User: The target is a RelE/ParE family toxin of a type II toxin-antitoxin system from Actinomycetes.

Target sequence: MTDAWTWEYNPDAEHVIAGFPPTVILEVERLADQLAILGRDAVHAGRGPLHGGGLRTLDLYGGRGFLNFIVAEHLRLVLIVRVTWMD

Starting minibinder: DEELLEELKELLKLSGKLSAKDLKKGVREVFYEVKEDEELSKFFDISTKEEIDDFVDGRFDFYKDNGEKIPNERAVAFFLRLYERILEAAENS

The two are predicted to dock like this:
């Protein structure tokens, strides 16, 4: 049984997603929800260091953008630290 | 605990004045103390000074390399927020 995991924008939503189209924000948040559902397994999700952890990357819309995240495992927390969108 | 929080807040306040090198040094020293604190370390994933150095340096380099307008401030804000979460978790445990 996995204890509940959460996610948040770091340092905050203004720094990470301000000014993006609402559809992009919804997709980021959908992916963030999925990372929280993975819990500890998120340390291996997406692209990133071989040993897990570190800065990790998920593609948005088949590569038109991406999000960067960090898993704080001992906090049961996924940090969304940057979104890049190439419209 | 409050002392470390105030150190990070001071680093944030000075992030436009101090060099990245000085800011990194200050942030590393905070997280060295987190690593050594019996209660705080329970909520911090990293266990060695070398890993702390890499984590801190990598965060600063990431914002600098990815076009942030004020990359030093952005990096310190990341660590301040992370520490706030660690402190909150330790207080609630």
């Amino acid at each position: 049984m996995t204890d509940a995991w959460t996610w948040e924008y770091n340092p905050d939503a203004e720094h990470v997603i301000a000014g993006f189209p609402p559809t992009v924000i919804l997709e980021v948040e959908r992916l963030a929800d999925q990372l929280a559902i993975l819990g500890r397994d998120a340390v291996h999700a997406g692209r990133g260091p071989l040993h897990g952890g570190g800065l990790r990357t998920l593609d948005l819309y088949g590569g038109r953008g991406f999000l960067n995240f960090i898993v704080a495992e001992h906090l049961r927390l996924v940090l969304i630290v940057r979104v890049t969108w190439m419209d | 605990d409050e002392e470390l929080l105030e150190e990070l807040k001071e680093l944030l306040k000075l992030s436009g004045k101090l060099s990245a090198k000085d800011l990194k040094k200050g942030v590393r020293e905070v997280f060295y103390e987190v690593k050594e604190d019996e209660e705080l370390s329970k909520f911090f994933d990293i266990s060695t000074k070398e890993e702390i150095d890499d984590f801190v340096d990598g965060r600063f380099d990431f914002y600098k390399d990815n076009g942030e307008k004020i990359p030093n401030e952005r990096a310190v804000a990341f660590f301040l927020r992370l520490y706030e979460r660690i402190l909150e978790a330790a207080e609630n445990s």

Advisor: All structures here are modeled, and every effect on binding is a prediction rather than a measurement.

User: The first step makes F44Q and A89Y in the binder. F44, in a loop, hydrogen-bonds through its backbone to target H74, while A89 in helix 5 grazes target L75. Is this variant a weaker or stronger partner?

Advisor: Much weaker, the prediction suggests, with no reliable bound pose. Either mutation could be responsible, and the starting design remains the reference.

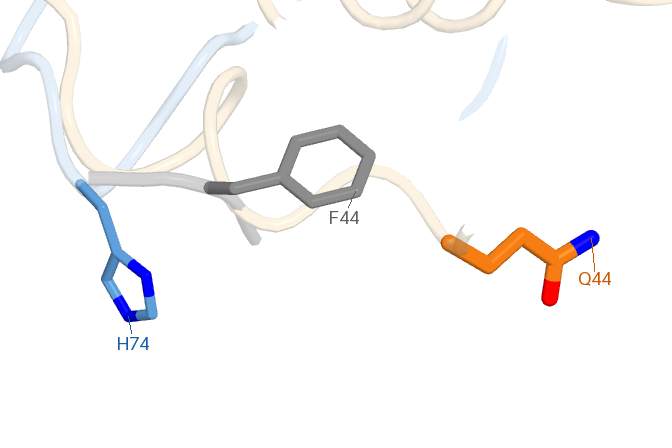
F44Q is laid onto the reference pose near target H74, with the old side chain gray, the new one orange and the target blue. The close-ups each come from a single predicted structure, whose polar contacts are dashed; the description keeps to bonds found in a majority of the models.

User: Binder K42 in helix 3 brushes target H74, and A77 in helix 5 rests against target P11. Is K42S with A77I bad news for binding?

Advisor: Yes, very bad news in the model, which cannot place the binder with confidence. Isoleucine may crowd target P11, though its effect is not separated from that of K42S.

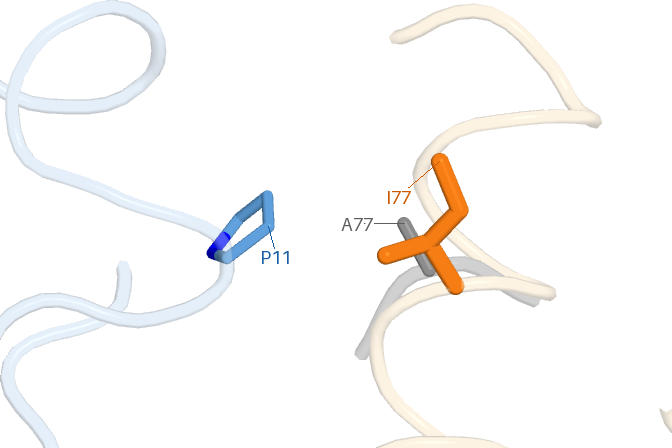
A77I is shown beside target P11.

User: Binder Y63 in helix 4 lightly touches target N10 and V81, while F78 in helix 5 nestles among target N10, I70, L79 and V81. Do Y63E and F78Y leave affinity intact?

Advisor: No, predicted affinity drops sharply, and no dependable pose emerges. Both add polarity near a largely hydrophobic patch, so either may be unwelcome.

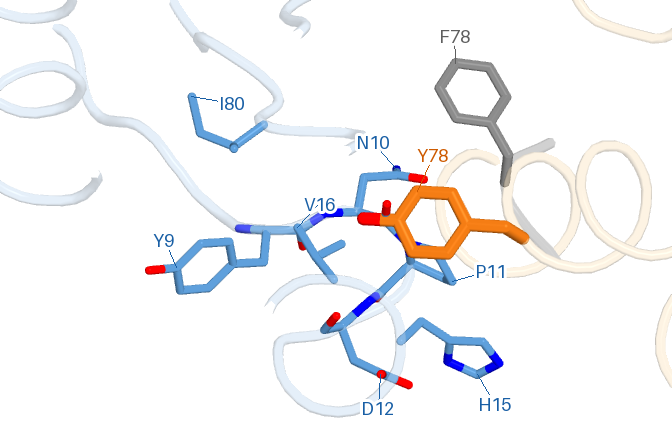
F78Y is overlaid on the reference pose near target N10, P11, H15 and V16.

User: Binder E38 lies in a loop with no lasting target contact. Does the E38P variant bind more tightly than the reference?

Advisor: No; predicted binding is far weaker, and the pose is uncertain. Contacts do not explain this, although proline might distort the loop.

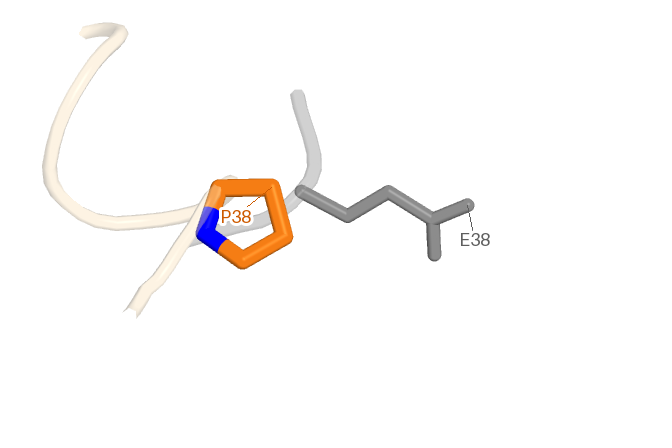
E38P is overlaid on the reference pose, with no target residue close enough to draw.

User: Binder F43 in helix 3 leans on target L75. Is the F43L variant a weaker or stronger partner?

Advisor: Much weaker, it appears, with no convincing modeled complex. Leucine is still hydrophobic, so the size or shape of the ring probably matters.

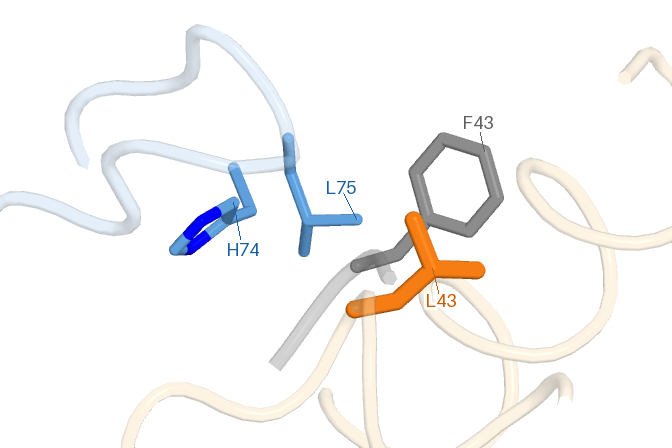
F43L is shown with target H74 and L75.

User: F78Q alone replaces the binder ring lying against target N10, I70, L79 and V81. Is that bad news for binding?

Advisor: Yes, the predicted loss is large, and the binder finds no settled position. Polar glutamine is probably a poor substitute for phenylalanine against those aliphatic side chains.

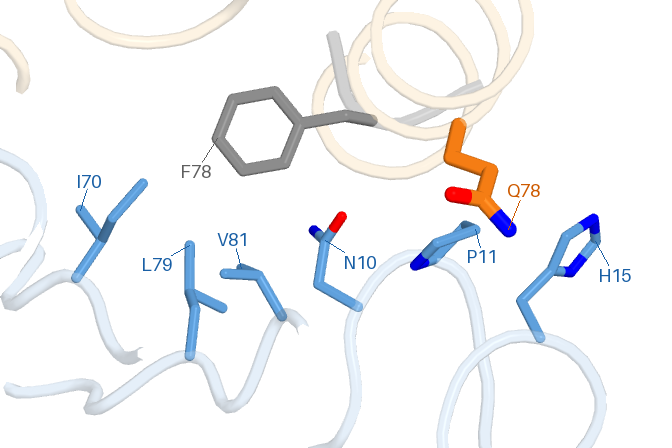
F78Q is laid onto the reference pose among target N10, I70, L79 and V81.

User: Binder F44 has its backbone bond to target H74. Binder R74, in helix 5, contacts target P11 and H15 and hydrogen-bonds to the latter's backbone. Do F44N and R74K leave affinity intact?

Advisor: No, computed affinity falls steeply, without a trustworthy pose. Losing the ring may unsettle the loop, or lysine may fail to reproduce arginine's hydrogen bonding.

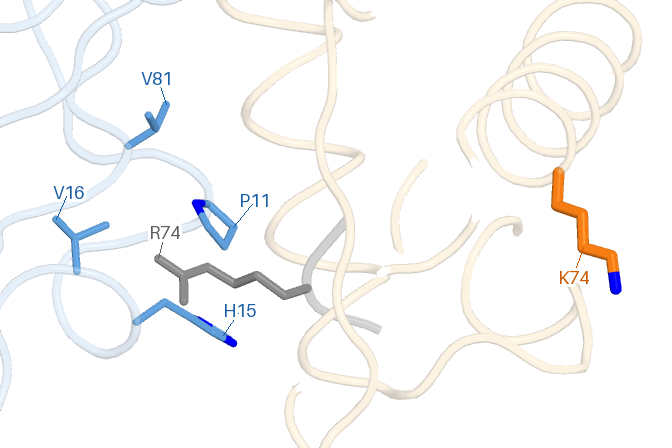
R74K is overlaid on the reference pose near target P11, H15, V16 and V81.

User: Binder R59 in helix 4 lies against target I70. Does the R59I variant bind more tightly than the reference?

Advisor: Yes, it is predicted to bind far more tightly and becomes the reference. I59 settles against target L55, while binder F55 gains contact with target I70 and binder Y63 with target V81. Binder D45 loses a hydrogen bond to target H74, and binder R85 leaves target L75. A compact nonpolar side chain probably suits this hydrophobic surface better than a long, charged one.

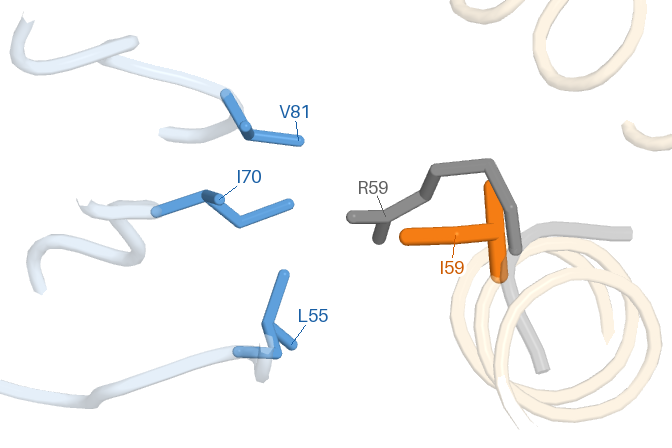
R59I is shown with target L55, I70 and V81.

User: Binder S41 in helix 3 skims target H74. The binder's loop residue D45 fits against target A72, E73 and H74, hydrogen-bonding to the backbone of E73 and H74. Does S41L with D45S make a weaker or stronger partner?

Advisor: Weaker, by prediction. L41 still only skims target H74, and S45 touches it without those backbone bonds. Binder F44 loses its bond too, and binder F55 and Y63 lose their recent packing. Serine may be too short to replace aspartate, though S41L could contribute.

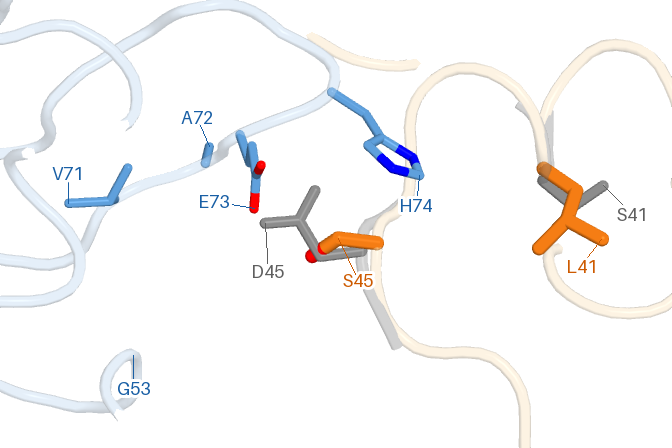
D45S and S41L are shown near target A72, E73 and H74.

User: Binder D45 holds that same stretch of target backbone, while binder R81 in helix 5 forms a salt bridge with target E8 and contacts target N10 and P11. Is D45L with R81V bad news?

Advisor: Yes, modeled binding weakens. L45 keeps only contact with target H74, and the new valine retains target N10 and P11 without the salt bridge. The same binder F44, F55 and Y63 contacts disappear. Neither nonpolar side chain can supply the lost polar bonds, which likely explains the decline.

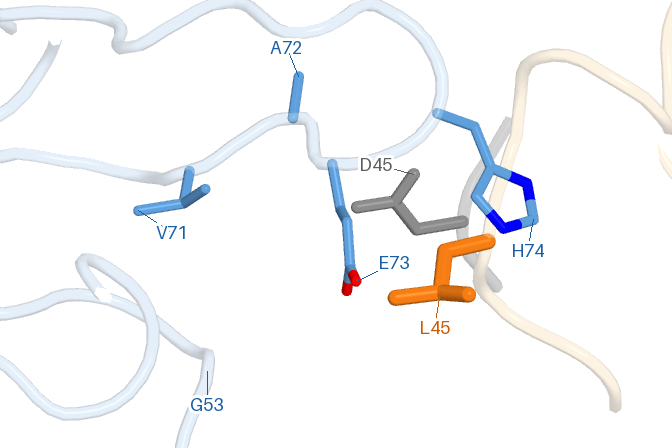
D45L is shown near target A72, E73 and H74.

User: Neither binder K35 in helix 2 nor G58 in helix 4 consistently touches the target. Do K35A and G58D leave affinity intact?

Advisor: No, predicted affinity actually increases, so both join R59I in the reference. D58 just reaches target L55, and binder F62 gains contact with target V81. Helix 4 may sit a little differently, but these changes neither clearly explain the gain nor single out one mutation.

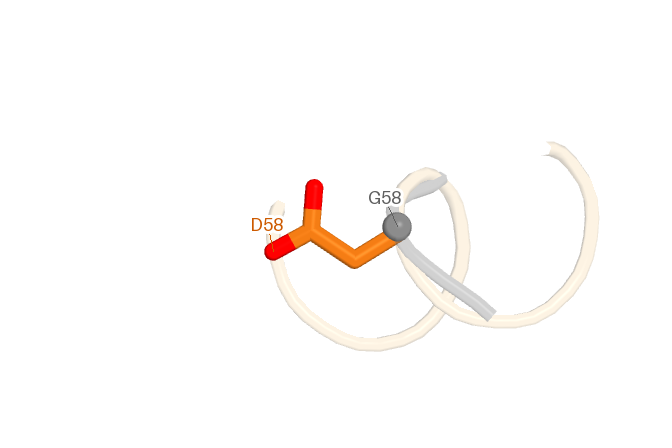
G58D is shown with no target residue near enough to draw.

User: Binder F62 in helix 4 presses against target L55, N68, V81 and R82, and binder R81 pairs with target E8 beside N10 and P11. Does F62N with R81G bind more tightly than the reference?

Advisor: No; computed binding is far weaker. N62 merely grazes target R82, and G81 target N10. Binder I70 picks up target R82, but binder I59, N66 and R74 each lose an interaction. Removing both a broad ring and a salt bridge probably strips away too much interface.

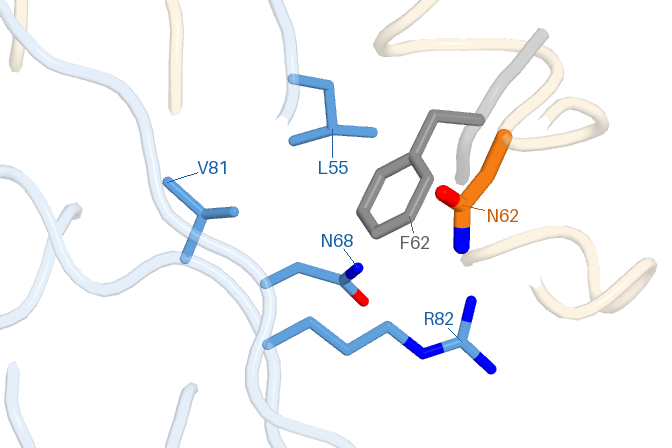
F62N is shown with target L55, N68, V81 and R82.

User: D45Y alone replaces the binder aspartate that hydrogen-bonds to target E73 and H74. Is this a weaker or stronger partner?

Advisor: Much weaker, according to the model. Y45 lies against target G52, G53 and H74, but the aspartate's hydrogen bonds vanish, as does binder F44's. Extra bulk apparently cannot replace a carboxylate suited to accepting backbone hydrogen bonds.

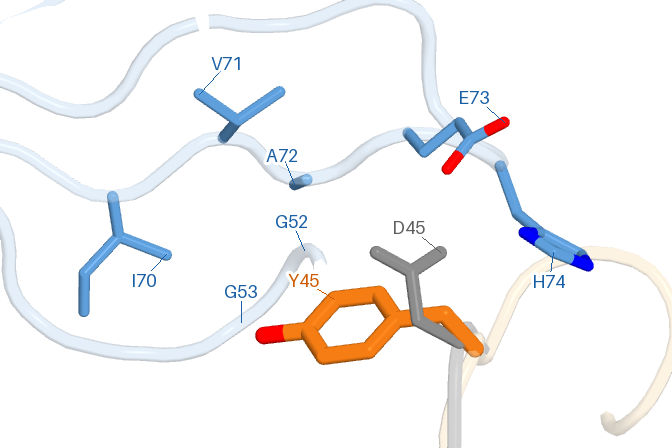
D45Y is shown with target G52, G53, E73 and H74.

User: D45G removes that same grip on target E73 and H74, while R81Y replaces the binder's salt bridge partner for target E8. Is the pair bad news?

Advisor: Yes, predicted binding suffers greatly. G45 hardly reaches target H74, and Y81 hydrogen-bonds to target E8 and contacts target L79. Binder I59 shifts from target L55 to I70, while binder F44 and R74 lose hydrogen bonds. Tyrosine's neutral bond seemingly cannot offset the combined losses.

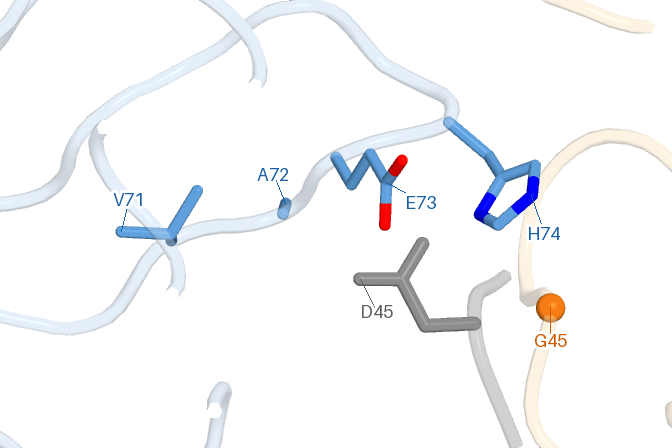
D45G is shown near target A72, E73 and H74.

User: In the reference, binder Y63 makes only glancing contact with target N10 and V81. Does Y63V leave affinity intact?

Advisor: No, expected affinity drops a long way. The valine has no stable target contact, although hydrogen bonds appear from binder N66 to target R82 and from binder E73 to target H15. Contacts alone do not explain so large a loss; the ring may support neighboring binder side chains.

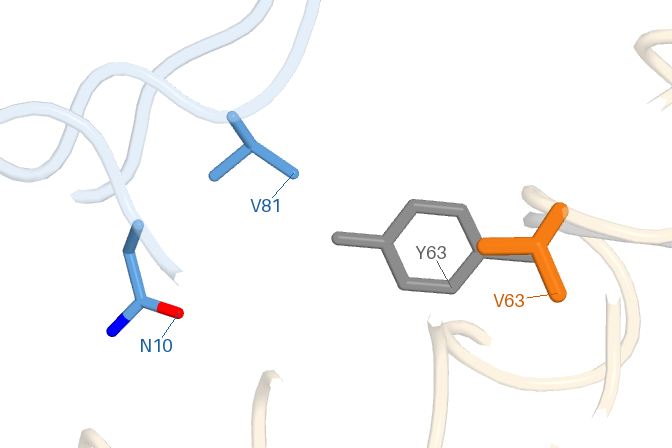
Y63V is shown with target N10 and V81.

User: Binder F44 bonds to target H74 through its backbone. Does the F44R variant bind more tightly than the reference?

Advisor: No; modeled binding is much weaker. R44 only brushes target H74, the bond is gone, and binder D45 no longer nestles against that histidine. Phenylalanine may hold the loop in shape, which would also fit the variants containing F44Q and F44N.

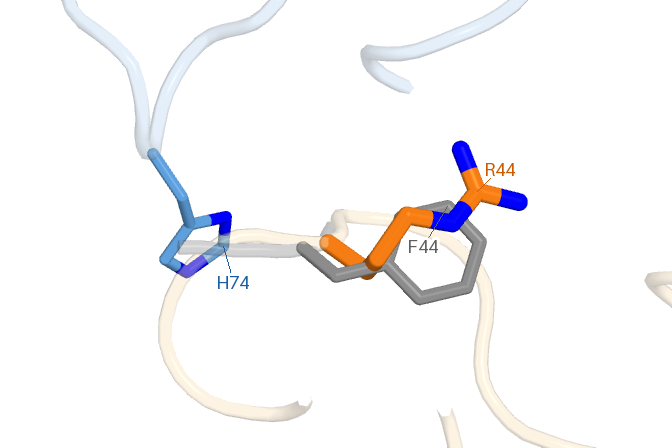
F44R is shown beside target H74.

User: Binder F43 rests on target L75, and binder D45 bonds to target E73 and H74. Does F43L with D45A make a weaker or stronger partner?

Advisor: Far weaker, the prediction indicates. L43 still meets target L75, joined by binder I86, but A45 keeps only contact with target H74. Binder F44 loses its bond, and binder I59 leaves target L55. Earlier single mutations at both positions fare badly, so both may contribute.

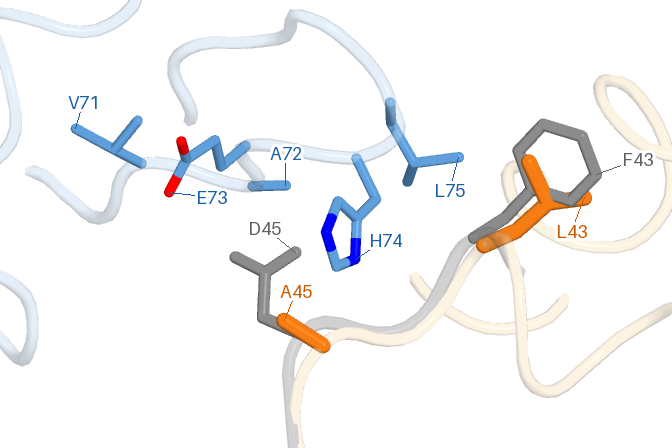
D45A and F43L are shown with target A72, E73, H74 and L75.

User: Binder A77 sits against target P11, and binder F78 against target N10, I70, L79 and V81. Is A77V with F78H bad news for binding?

Advisor: Yes, the computed loss is severe. V77 keeps target P11, while H78 hydrogen-bonds to target N10 but gives up the hydrophobic contacts. That loss is a plausible cause, consistent with F78Q, though A77V may share the blame.

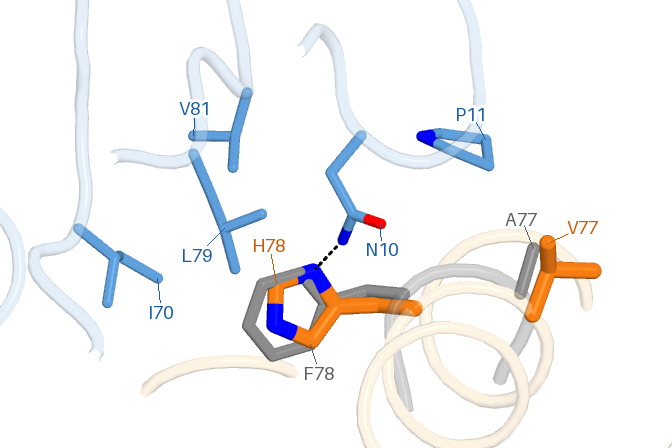
F78H and A77V are shown with target N10, P11, I70, L79 and V81.

User: Binder I46, in a loop, has no persistent target contact, and binder Y63 grazes target N10 and V81. Does I46S with Y63F bind more tightly than the reference?

Advisor: Yes, it is predicted to bind more tightly, and both mutations enter the reference. S46 stays clear of the target, and F63 lightly touches target V81. Binder R74 gains a hydrogen bond to the backbone of target N10. Meanwhile, target H74 loses its bond with binder F44 and its packing with binder D45, and binder F62 leaves target V81. Keeping the ring without its hydroxyl may help, but the contacts give no clear explanation, and I46S could matter too.

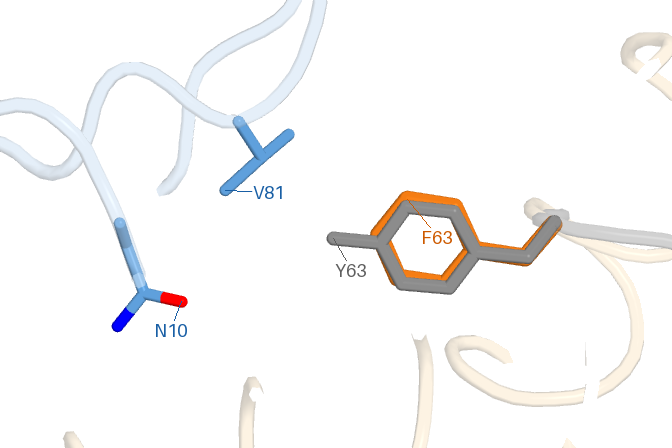
Y63F is shown with target N10 and V81.

User: Which design ranks highest overall?

Advisor: The one carrying K35A, I46S, G58D, R59I and Y63F. It is predicted to bind far better than the start, with a confidently modeled interface.

Its sequence: DEELLEELKELLKLSGKLSAKDLKKGVREVFYEVAEDEELSKFFDSSTKEEIDDFVDDIFDFFKDNGEKIPNERAVAFFLRLYERILEAAENS

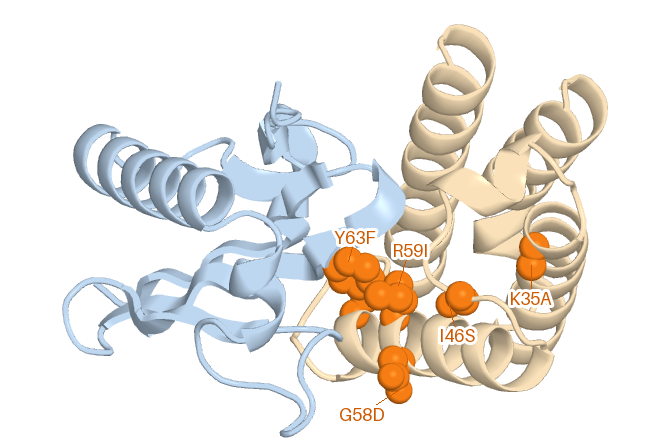
The whole final complex shows the target pale blue, the binder pale orange and the side chains that differ from the start as orange spheres.

User: What does this target want from a binder?

Advisor: The predictions favor hydrophobic cover for target L55, I70, L79 and V81, supplied by isoleucine at binder position 59 and phenylalanines at 62 and 78. They also favor binder F43 against target L75, and aromatic rings at binder positions 44 and 63 despite their sparse contacts.

Among polar residues, they favor binder D45 for bonding to the backbone of target E73 and H74. The best model also pairs binder R81 and R85 with target E8, places binder N66 and E68 at target R82, bonds binder R74 to the target backbone and keeps the small binder A77 against target P11, although no step isolates these residues.

The predictions argue against polar replacements for binder F78, removing the rings at 43, 44 or 63, substituting D45, and placing proline at 38.